# Mutating an antibody Fv against a PIN family toxin

The target is the PIN family toxin component of a toxin-antitoxin system from Bifidobacterium canis.

Target sequence (residues carry no prefix): MRVMLDTNVLLSALIFHSATLTRTIEFASSRGNRLLLSTYVIDEAREVVSRKWPTRLPALDDLFQELDFETINTPITMDTTLFEIRDPMDYPVLYSAIIGSADILSRETRIF

Starting Fv (heavy chain H: and light chain L:, each numbered sequentially): VH: EVQLVESGGGLVQPGGSLRLSCAASGFSFSLNRMSWVRQAPGKGLEWVATISSDGSSTYYLDSVKGRFTISRDSSKNTLYLQMNSLRAEDTAVYYCAPNKPIGIAYWGQGTLVTVSS VL: DIQMTQSPSSLSASVGDRVTITCKASQNIDRFVAWYQQKPGKAPKTLIYLATYLYTGVPSRFSGSGSGTDFTLTISSLQPEDFATYFCLQSSRNSNTFGQGTKVEIK

A model of the two together, with the target as the first chain:
């Protein structure tokens, strides 16, 4: 299965040490599965950690180097007519999941 | 601390064989795609081969395809490169590295392979 | 195959100079470029990943820019420890391609 993470899942594991979200990352990295990260999520994680938890930025860089994931490029200009969504801030995350052919989008309540 | 220790280099005649090893520690070896990169003396860096984290997929530089075989043993945290039918142009320092789509962050110190009569 | 054309192949500069190194990809590689520094007898050291992100511990005088096919590494004020060879790497495919390198020498 192709499992895409959003920023909240990544940060919950890195910053708040959530065991449930850490197990989600481990599942997505297991045999027969593929972890996906979009450049949108990478950009957002870098921005948030740099601003709110700058001493954790080395840990974020290490995570990106240790985690085996496929990177999906999120274009700057997206076709906003492909689908409707209740919260416009979720559009880049869902758009990236569609163009990356994700089977699962792992989400968490926003914590930042 | 990430450590990558390449070994198995040496002097070999054209047509000969060598097996390189890379002992890895300080990171999750089994979760990482691994690569060999080489550098001829005084020359630039050249990607040689990549193996997927589970070992199911391998990729090779065209000039080494059919002669070199990349493999891994996750129980020993070790990457291998079997080099057969060696040529003078294979003379280089060989590095192993975890290889991410976003780049290579960690490099070993390399092992020298010299192919010469 | 994706070719990476790096320029210049060498340059001479003084401490305090602004240095600019470019890489051009033969086809669109989005932001999948990394930059490396290498000193003689040493393994390469990561400077920049994903075209623009400074790796932890790298001085802020280094910066990266670009997307698509044209990429730039900039050193805003060259320091004595920055005399080295610099490489770009594309990683958008299952194979990788390095630029041929840029040797930065003291003037």
């Amino acid at each position: 299965m192709r499992v895409m993470l959003d920023t909240n899942v990544l940060l919950s594991a890195l910053i708040f040490h959530s065991a449930t979200l850490t197990r989600t990352i481990e599942f997505a990295s297991s045999r027969g599965n593929r972890l996906l990260l979009s450049t949108y999520v990478i950009d957002e994680a870098r921005e948030v950690v740099s601003r709110k938890w700058p001493t954790r930025l080395p840990a974020l860089d290490d995570l990106f180097q240790e985690l085996d994931f496929e990177t999906i490029n999120t274009p700057i200009t997206m076709d906003t007519t492909l689908f409707e969504i209740r919260d416009p801030m979720d559009y880049p995350v869902l758009y990236s999941a569609i163009i990356g052919s994700a089977d699962i989008l792992s989400r968490e309540t926003r914590i930042f | 601390e990430v450590q990558l220790v390449e070994s198995g280099g040496g002097l070999v005649q054209p047509g000969g064989s060598l097996r390189l090893s890379c002992a890895a520690s300080g990171f999750s070896f089994s979760l990482n795609r691994m690569s060999w990169v080489r550098q001829a003396p005084g020359k630039g860096l050249e990607w040689v081969a990549t193996i997927s984290s589970d070992g199911s997929s391998t990729y090779y530089l065209d000039s080494v395809k059919g002669r070199f075989t990349i493999s891994r043993d996750s129980s020993k945290n070790t990457l291998y490169l079997q080099m057969n039918s060696l040529r003078a142009e294979d003379t280089a320092v060989y590095y192993c590295a975890p290889n991410k789509p976003i780049g290579i962050a960690y490099w070993g110190q390399g092992t020298l392979v010299t192919v010469s009569s | 195959d994706i070719q990476m054309t790096q320029s210049p192949s060498s340059l001479s500069a003084s401490v305090g100079d602004r240095v600019t190194i470019t890489c051009k990809a033969s086809q669109n590689i989005d932001r999948f470029v990394a930059w490396y520094q290498q000193k003689p007898g040493k393994a390469p050291k990561t400077l920049i990943y994903l075209a623009t992100y400074l790796y932890t511990g790298v001085p802020s005088r280094f910066s990266g820019s670009g997307s698509g096919t044209d990429f730039t590494l900039t050193i805003s004020s060259l320091q004595p420890e920055d005399f080295a060879t610099y490489f770009c790497l594309q990683s958008s495919r299952n194979s990788n391609t390095f630029g041929q390198g840029t040797k930065v020498e003291i003037k």

All structures and effects on binding described here are computed predictions, not laboratory measurements.

1. Does L:F32->Y, in CDR-L1, leave predicted binding intact? Result: No, it impairs it severely, and the starting design remains the incumbent. The phenylalanine rests against target T71 and N73, whereas the tyrosine variant cannot be placed reliably on the target. Tyrosine adds only a hydroxyl, which suggests that the site has little room for extra length or polarity.

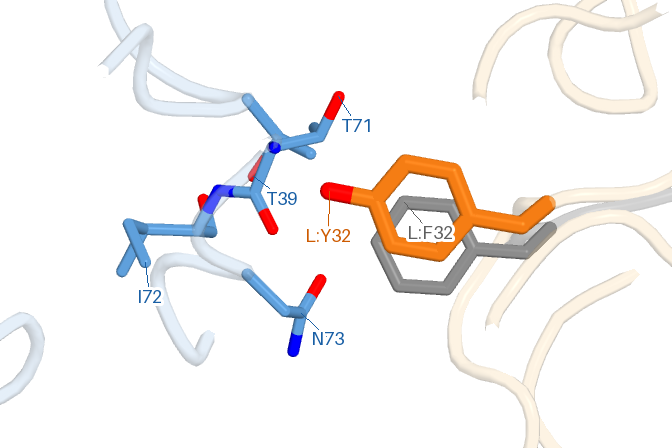
L:F32->Y is overlaid on the starting pose near target T39, T71, I72 and N73, with the old side chain gray, the new one orange and target residues blue. Throughout, dashed lines are the polar contacts of just the one model drawn; the text follows the consensus of the predictions, so the two can differ.

2. Is H:P101->R, in CDR-H3, a gain, a loss or neutral for predicted binding? Result: A gain, and this variant becomes the incumbent. Proline simply lies against target T71, while arginine keeps that contact and adds a hydrogen bond to the T71 backbone. Proline has no hydrogen bond donor, so the benefit plausibly comes from engaging an available backbone group on this target strand.

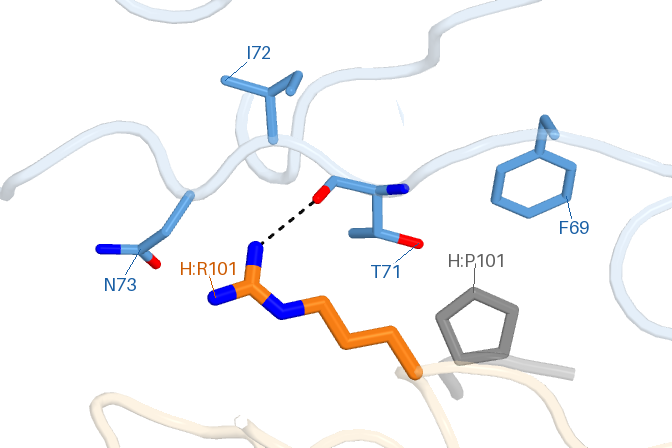
H:P101->R is shown with target F69, T71, I72 and N73.

3. Do H:L31->I, H:A105->S, L:D30->Q and L:Y55->W together bring stronger predicted binding than the incumbent's? Result: No, it weakens, and the set is dropped. In CDR-H1, H:L31 sits against target S29 and D68, but isoleucine only grazes E66, L67 and D68. In CDR-H3, H:S105 adds a hydrogen bond to target Q65. In CDR-L1, L:Q30 still touches target N73 but lacks the aspartate's hydrogen bond. In CDR-L2, L:W55 covers target D61 and Q65 as tyrosine does. The lost contacts may outweigh the new one, though no single mutation can be blamed.

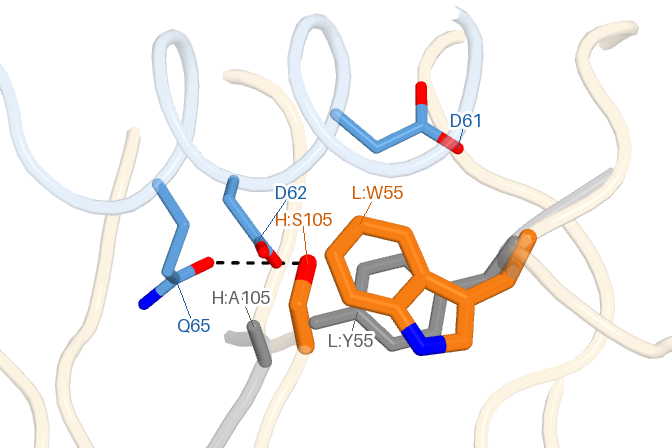
L:Y55->W and H:A105->S are shown with target D61, D62 and Q65.

4. Does H:A105->L, in CDR-H3, preserve modelled binding? Result: Yes, and it improves it, so the leucine is carried forward. Alanine reaches only target Q65, while leucine also meets its helix neighbour F64. Elsewhere, H:V2 comes against Q65 and H:K100 gains a hydrogen bond to the F64 backbone. The larger nonpolar side chain probably fills space beside the helix and helps seat the loop.

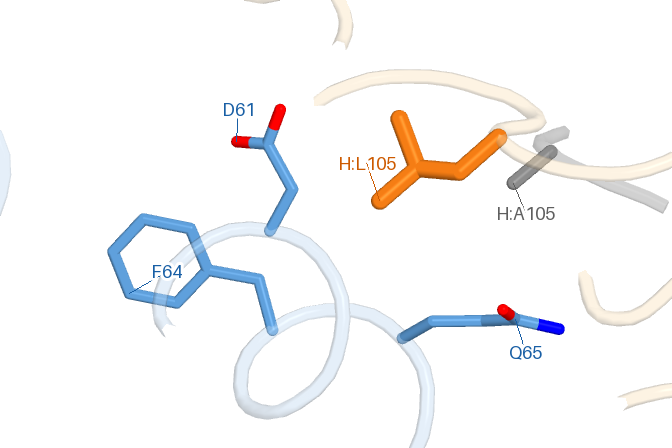
H:A105->L is shown with target D61, F64 and Q65.

5. Does L:Y55->L, in CDR-L2, count as a gain, a loss or neutral for computed binding? Result: A loss, so the incumbent stands. Leucine touches target D61 just as tyrosine does, but other packing disappears: H:V2 against target Q65, H:L105 against F64 and L:Y49 against D61. In this background, the ring may support its neighbours on both antibody chains.

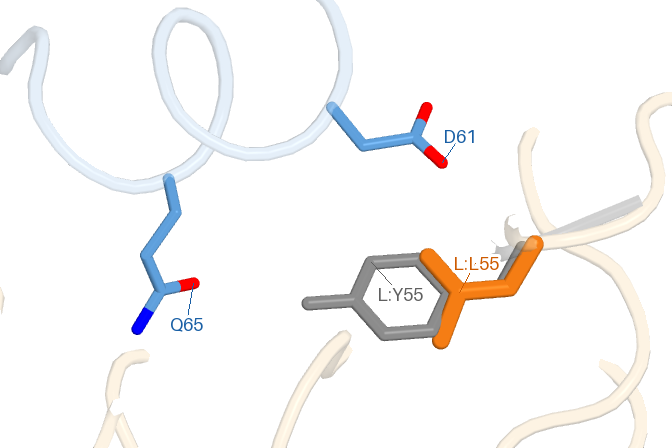
L:Y55->L is shown with target D61 and Q65.

6. Are H:F27->Y, H:L31->Q, H:K100->F and L:Y53->W together expected to strengthen binding? Result: No, predicted binding weakens sharply, and none is kept. In the incumbent, H:F27 and H:L31 only brush the target. By contrast, H:K100 in CDR-H3 hydrogen bonds to the backbone of target F64, Q65 and L67, and L:Y53 in CDR-L2 bonds to target D43 while leaning on R46. The variant has no dependable pose. Phenylalanine cannot cap a helix end as lysine's amine can, which is a plausible cause, but this round does not isolate it.

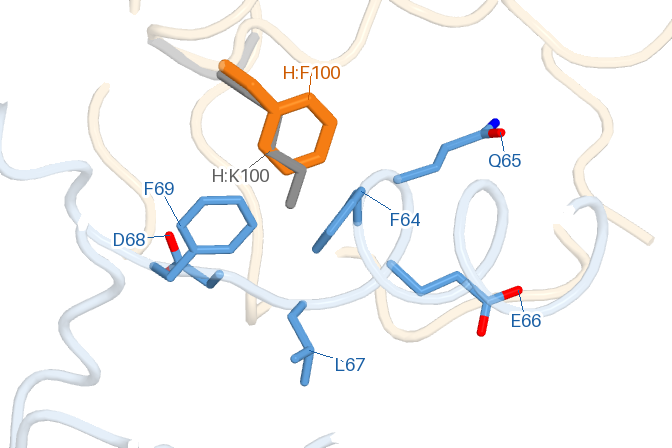
H:K100->F is shown with the target stretch from F64 to F69.

7. Does L:F32->R leave expected binding unharmed? Result: No, it impairs it greatly, and phenylalanine stays. The incumbent's ring lies across target T39, T71 and N73, and with arginine no convincing arrangement of the complex emerges. Together with round 1, this suggests a close fit that suits a nonpolar ring better than a longer, more polar side chain.

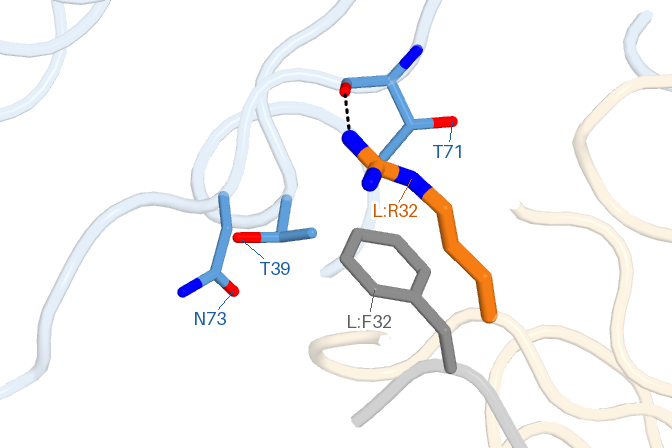
L:F32->R is shown with target T39, T71 and N73.

8. Which label fits the predicted binding effect of L:L50->Y in CDR-L2: gain, loss or neutral? Result: Loss, and a large one, so the incumbent is unchanged. Leucine nestles against T39 and I42 on a target helix, while the position of the tyrosine variant is too uncertain to read contacts from. A long, rigid ring is probably too bulky for this small patch.

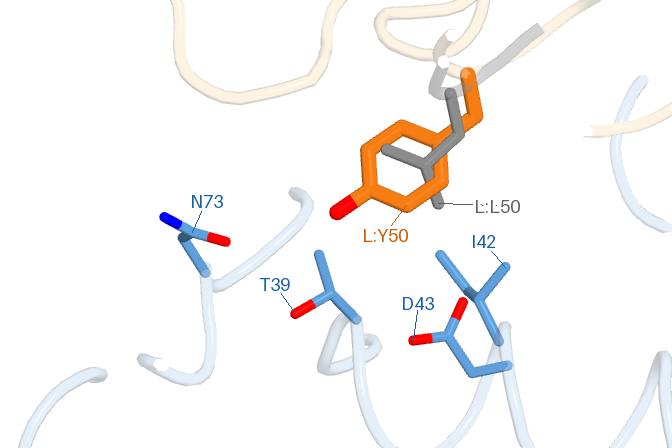
L:L50->Y is shown with target T39, I42, D43 and N73.

9. Does L:Y55->R produce stronger modelled binding than the incumbent's? Result: No, it weakens, and the mutation is set aside. Arginine might seem a natural partner for target D61, but it forms no salt bridge and only skims the residue that tyrosine rests on. H:V2 also loses target Q65. Packing appears to matter more here than a nearby opposite charge.

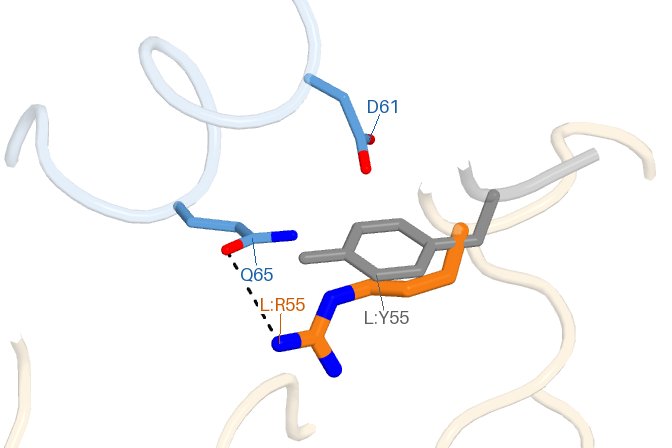
L:Y55->R is shown with target D61 and Q65.

10. Does L:Y55->N keep computed binding intact? Result: No, it impairs it severely, and the incumbent holds. Asparagine makes only marginal contact with target D61, and H:V2 again parts from Q65. A short polar side chain probably leaves the ring's space unfilled, although the contacts alone do not explain why it fares worse than arginine.

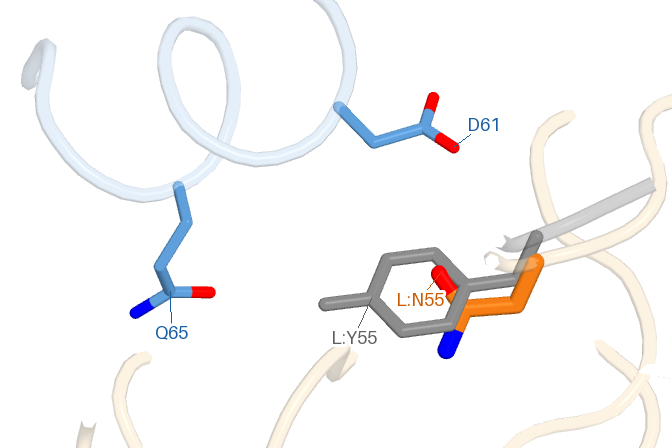
L:Y55->N is shown with target D61 and Q65.

11. Is the reversion H:R101->P a gain, a loss or neutral for predicted binding? Result: A loss, so arginine is retained. Proline still touches target T71, but the hydrogen bond to its backbone is gone, and neighbouring H:I102 loses its own contact with T71. This mirrors round 2 and supports the value of arginine with H:L105 now present.

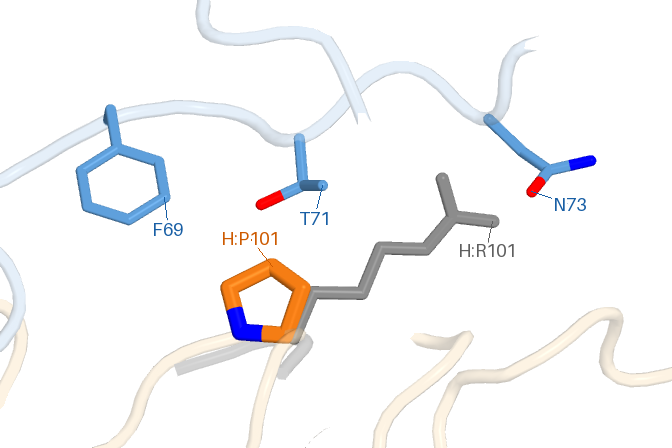
H:R101->P is shown with target F69, T71 and N73.

12. Do H:R33->H, H:R101->N, L:L50->Q and L:Y53->Q together yield stronger expected binding? Result: No, it weakens greatly, and all are discarded. In CDR-H1, H:H33 hardly reaches target D68, like the arginine before it. H:N101 hydrogen bonds to target T71 but gives up arginine's packing and backbone bond. L:Q50 keeps leucine's contacts and adds bonds to target D43 and the T39 backbone. L:Q53 bonds to target D43 and R46 but no longer lies against D43. Elsewhere, H:P98 meets target Q65 and L:Y49 settles against R46, while H:V2 loses Q65 and H:K100 loses its bond to F64. The culprit is unclear, but new hydrogen bonds evidently guarantee nothing, perhaps because polar groups must shed water to form them.

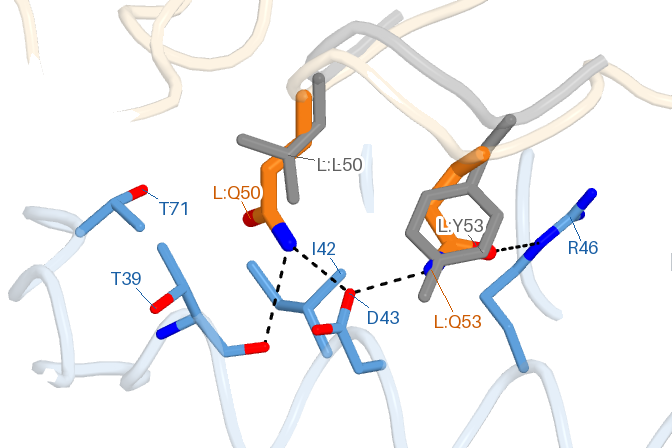
L:L50->Q and L:Y53->Q are shown with target T39, I42, D43, R46 and T71.

13. Does H:I102->T, in CDR-H3, leave modelled binding intact? Result: No, it impairs it badly, and isoleucine stays. Both side chains touch target T71, but with threonine H:V2 leaves target Q65, H:L105 leaves F64, and H:K100 loses its bond to the F64 backbone. Isoleucine's greater nonpolar bulk may brace the loop against the target helix.

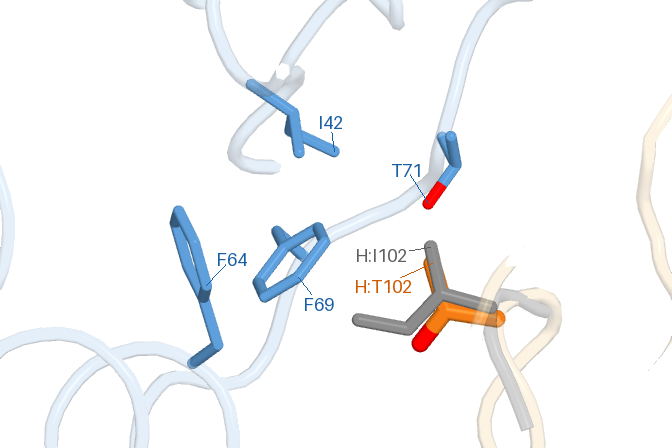
H:I102->T is shown with target I42, F64, F69 and T71.

14. Do H:L31->I, H:S57->D, L:Y55->L and L:S95->R add up to a gain, a loss or no change in predicted binding? Result: A gain, and all four enter the incumbent. H:I31 settles against target D68, which leucine only grazes. L:L55 keeps tyrosine's contact with target D61. Neither H:D57 in CDR-H2 nor L:R95 in CDR-L3 touches the target consistently, and nor do the serines they replace. Elsewhere, H:P98 meets target Q65 and H:Y106 bonds to D62, while L:Y49 stops resting on D61. Since L:Y55->L alone is a loss in round 5, the other mutations apparently compensate, but none can be credited individually.

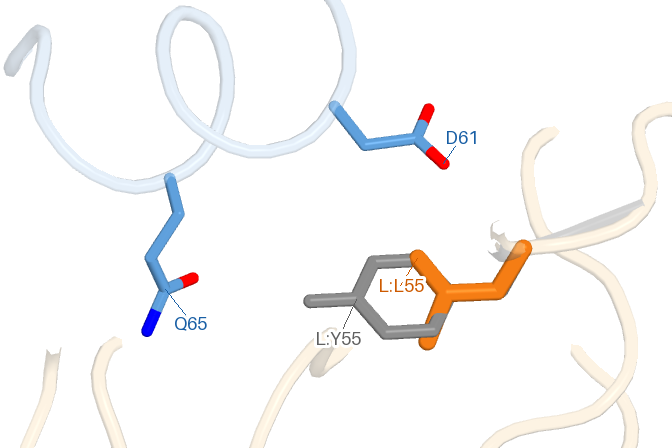
L:Y55->L is shown with target D61 and Q65.

15. Does L:D30->S, in CDR-L1, bring stronger computed binding than the incumbent's? Result: No, it weakens sharply, and aspartate remains. Serine still hydrogen bonds to target N73 but no longer packs against it, and H:K100 loses its bond to the target F64 backbone. Glutamine in round 3 keeps the packing without the bond, so aspartate may have the shape to provide both. These modest changes only partly explain so large a drop.

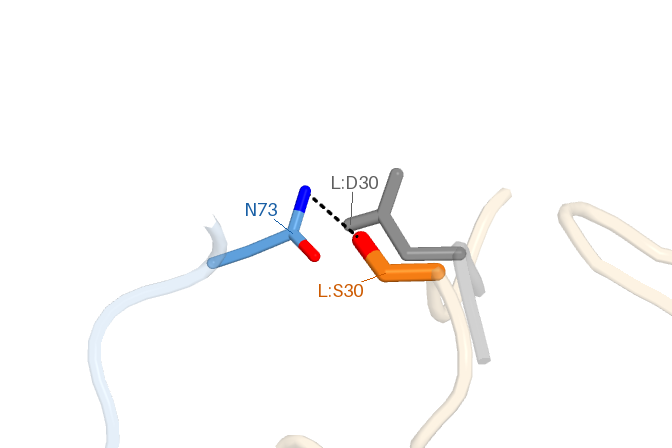
L:D30->S is shown with target N73.

The best design overall comes from round 14. It carries H:L31->I, H:S57->D, H:P101->R, H:A105->L, L:Y55->L and L:S95->R. It is predicted to bind far better than the starting design, and its interface is modelled with confidence.

Final sequence: VH: EVQLVESGGGLVQPGGSLRLSCAASGFSFSINRMSWVRQAPGKGLEWVATISSDGSDTYYLDSVKGRFTISRDSSKNTLYLQMNSLRAEDTAVYYCAPNKRIGILYWGQGTLVTVSS VL: DIQMTQSPSSLSASVGDRVTITCKASQNIDRFVAWYQQKPGKAPKTLIYLATYLLTGVPSRFSGSGSGTDFTLTISSLQPEDFATYFCLQSSRNRNTFGQGTKVEIK

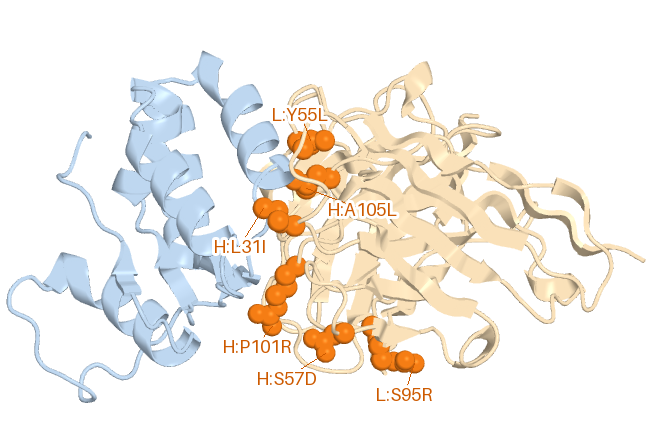
The whole final complex is shown with the target pale blue, the binder pale orange and the side chains that differ from the start as orange spheres.

What does this target want from a binder? On the heavy chain, the predictions favor a CDR-H3 that combines hydrogen bond donors with nonpolar bulk. Lysine at H:100 bonds to the backbone of target F64, Q65 and L67, and arginine at H:101 to that of T71. Isoleucine at H:102 and leucine at H:105 together cover F64, Q65 and T71. Around them, H:I31, H:N32 and H:S53 engage target D68, and H:Y106 bonds to D62.

On the light chain, the predictions favor phenylalanine at L:32 over target T39, T71 and N73, leucine at L:50 beside T39, and aspartate at L:30 against N73. The charged target residues D43, R46 and D61 are met by a salt bridge from L:R31 and hydrogen bonds from L:Y49, L:Y53 and L:T56, although none of these is tested alone. At L:55, tyrosine beats every single replacement tried, and leucine succeeds only in combination.

The predictions argue against longer or more polar side chains at L:32, a bulky ring at L:50, proline at H:101, and small polar replacements at H:102, L:30 or L:55. Overall, they favor new contacts that leave the existing packing in place.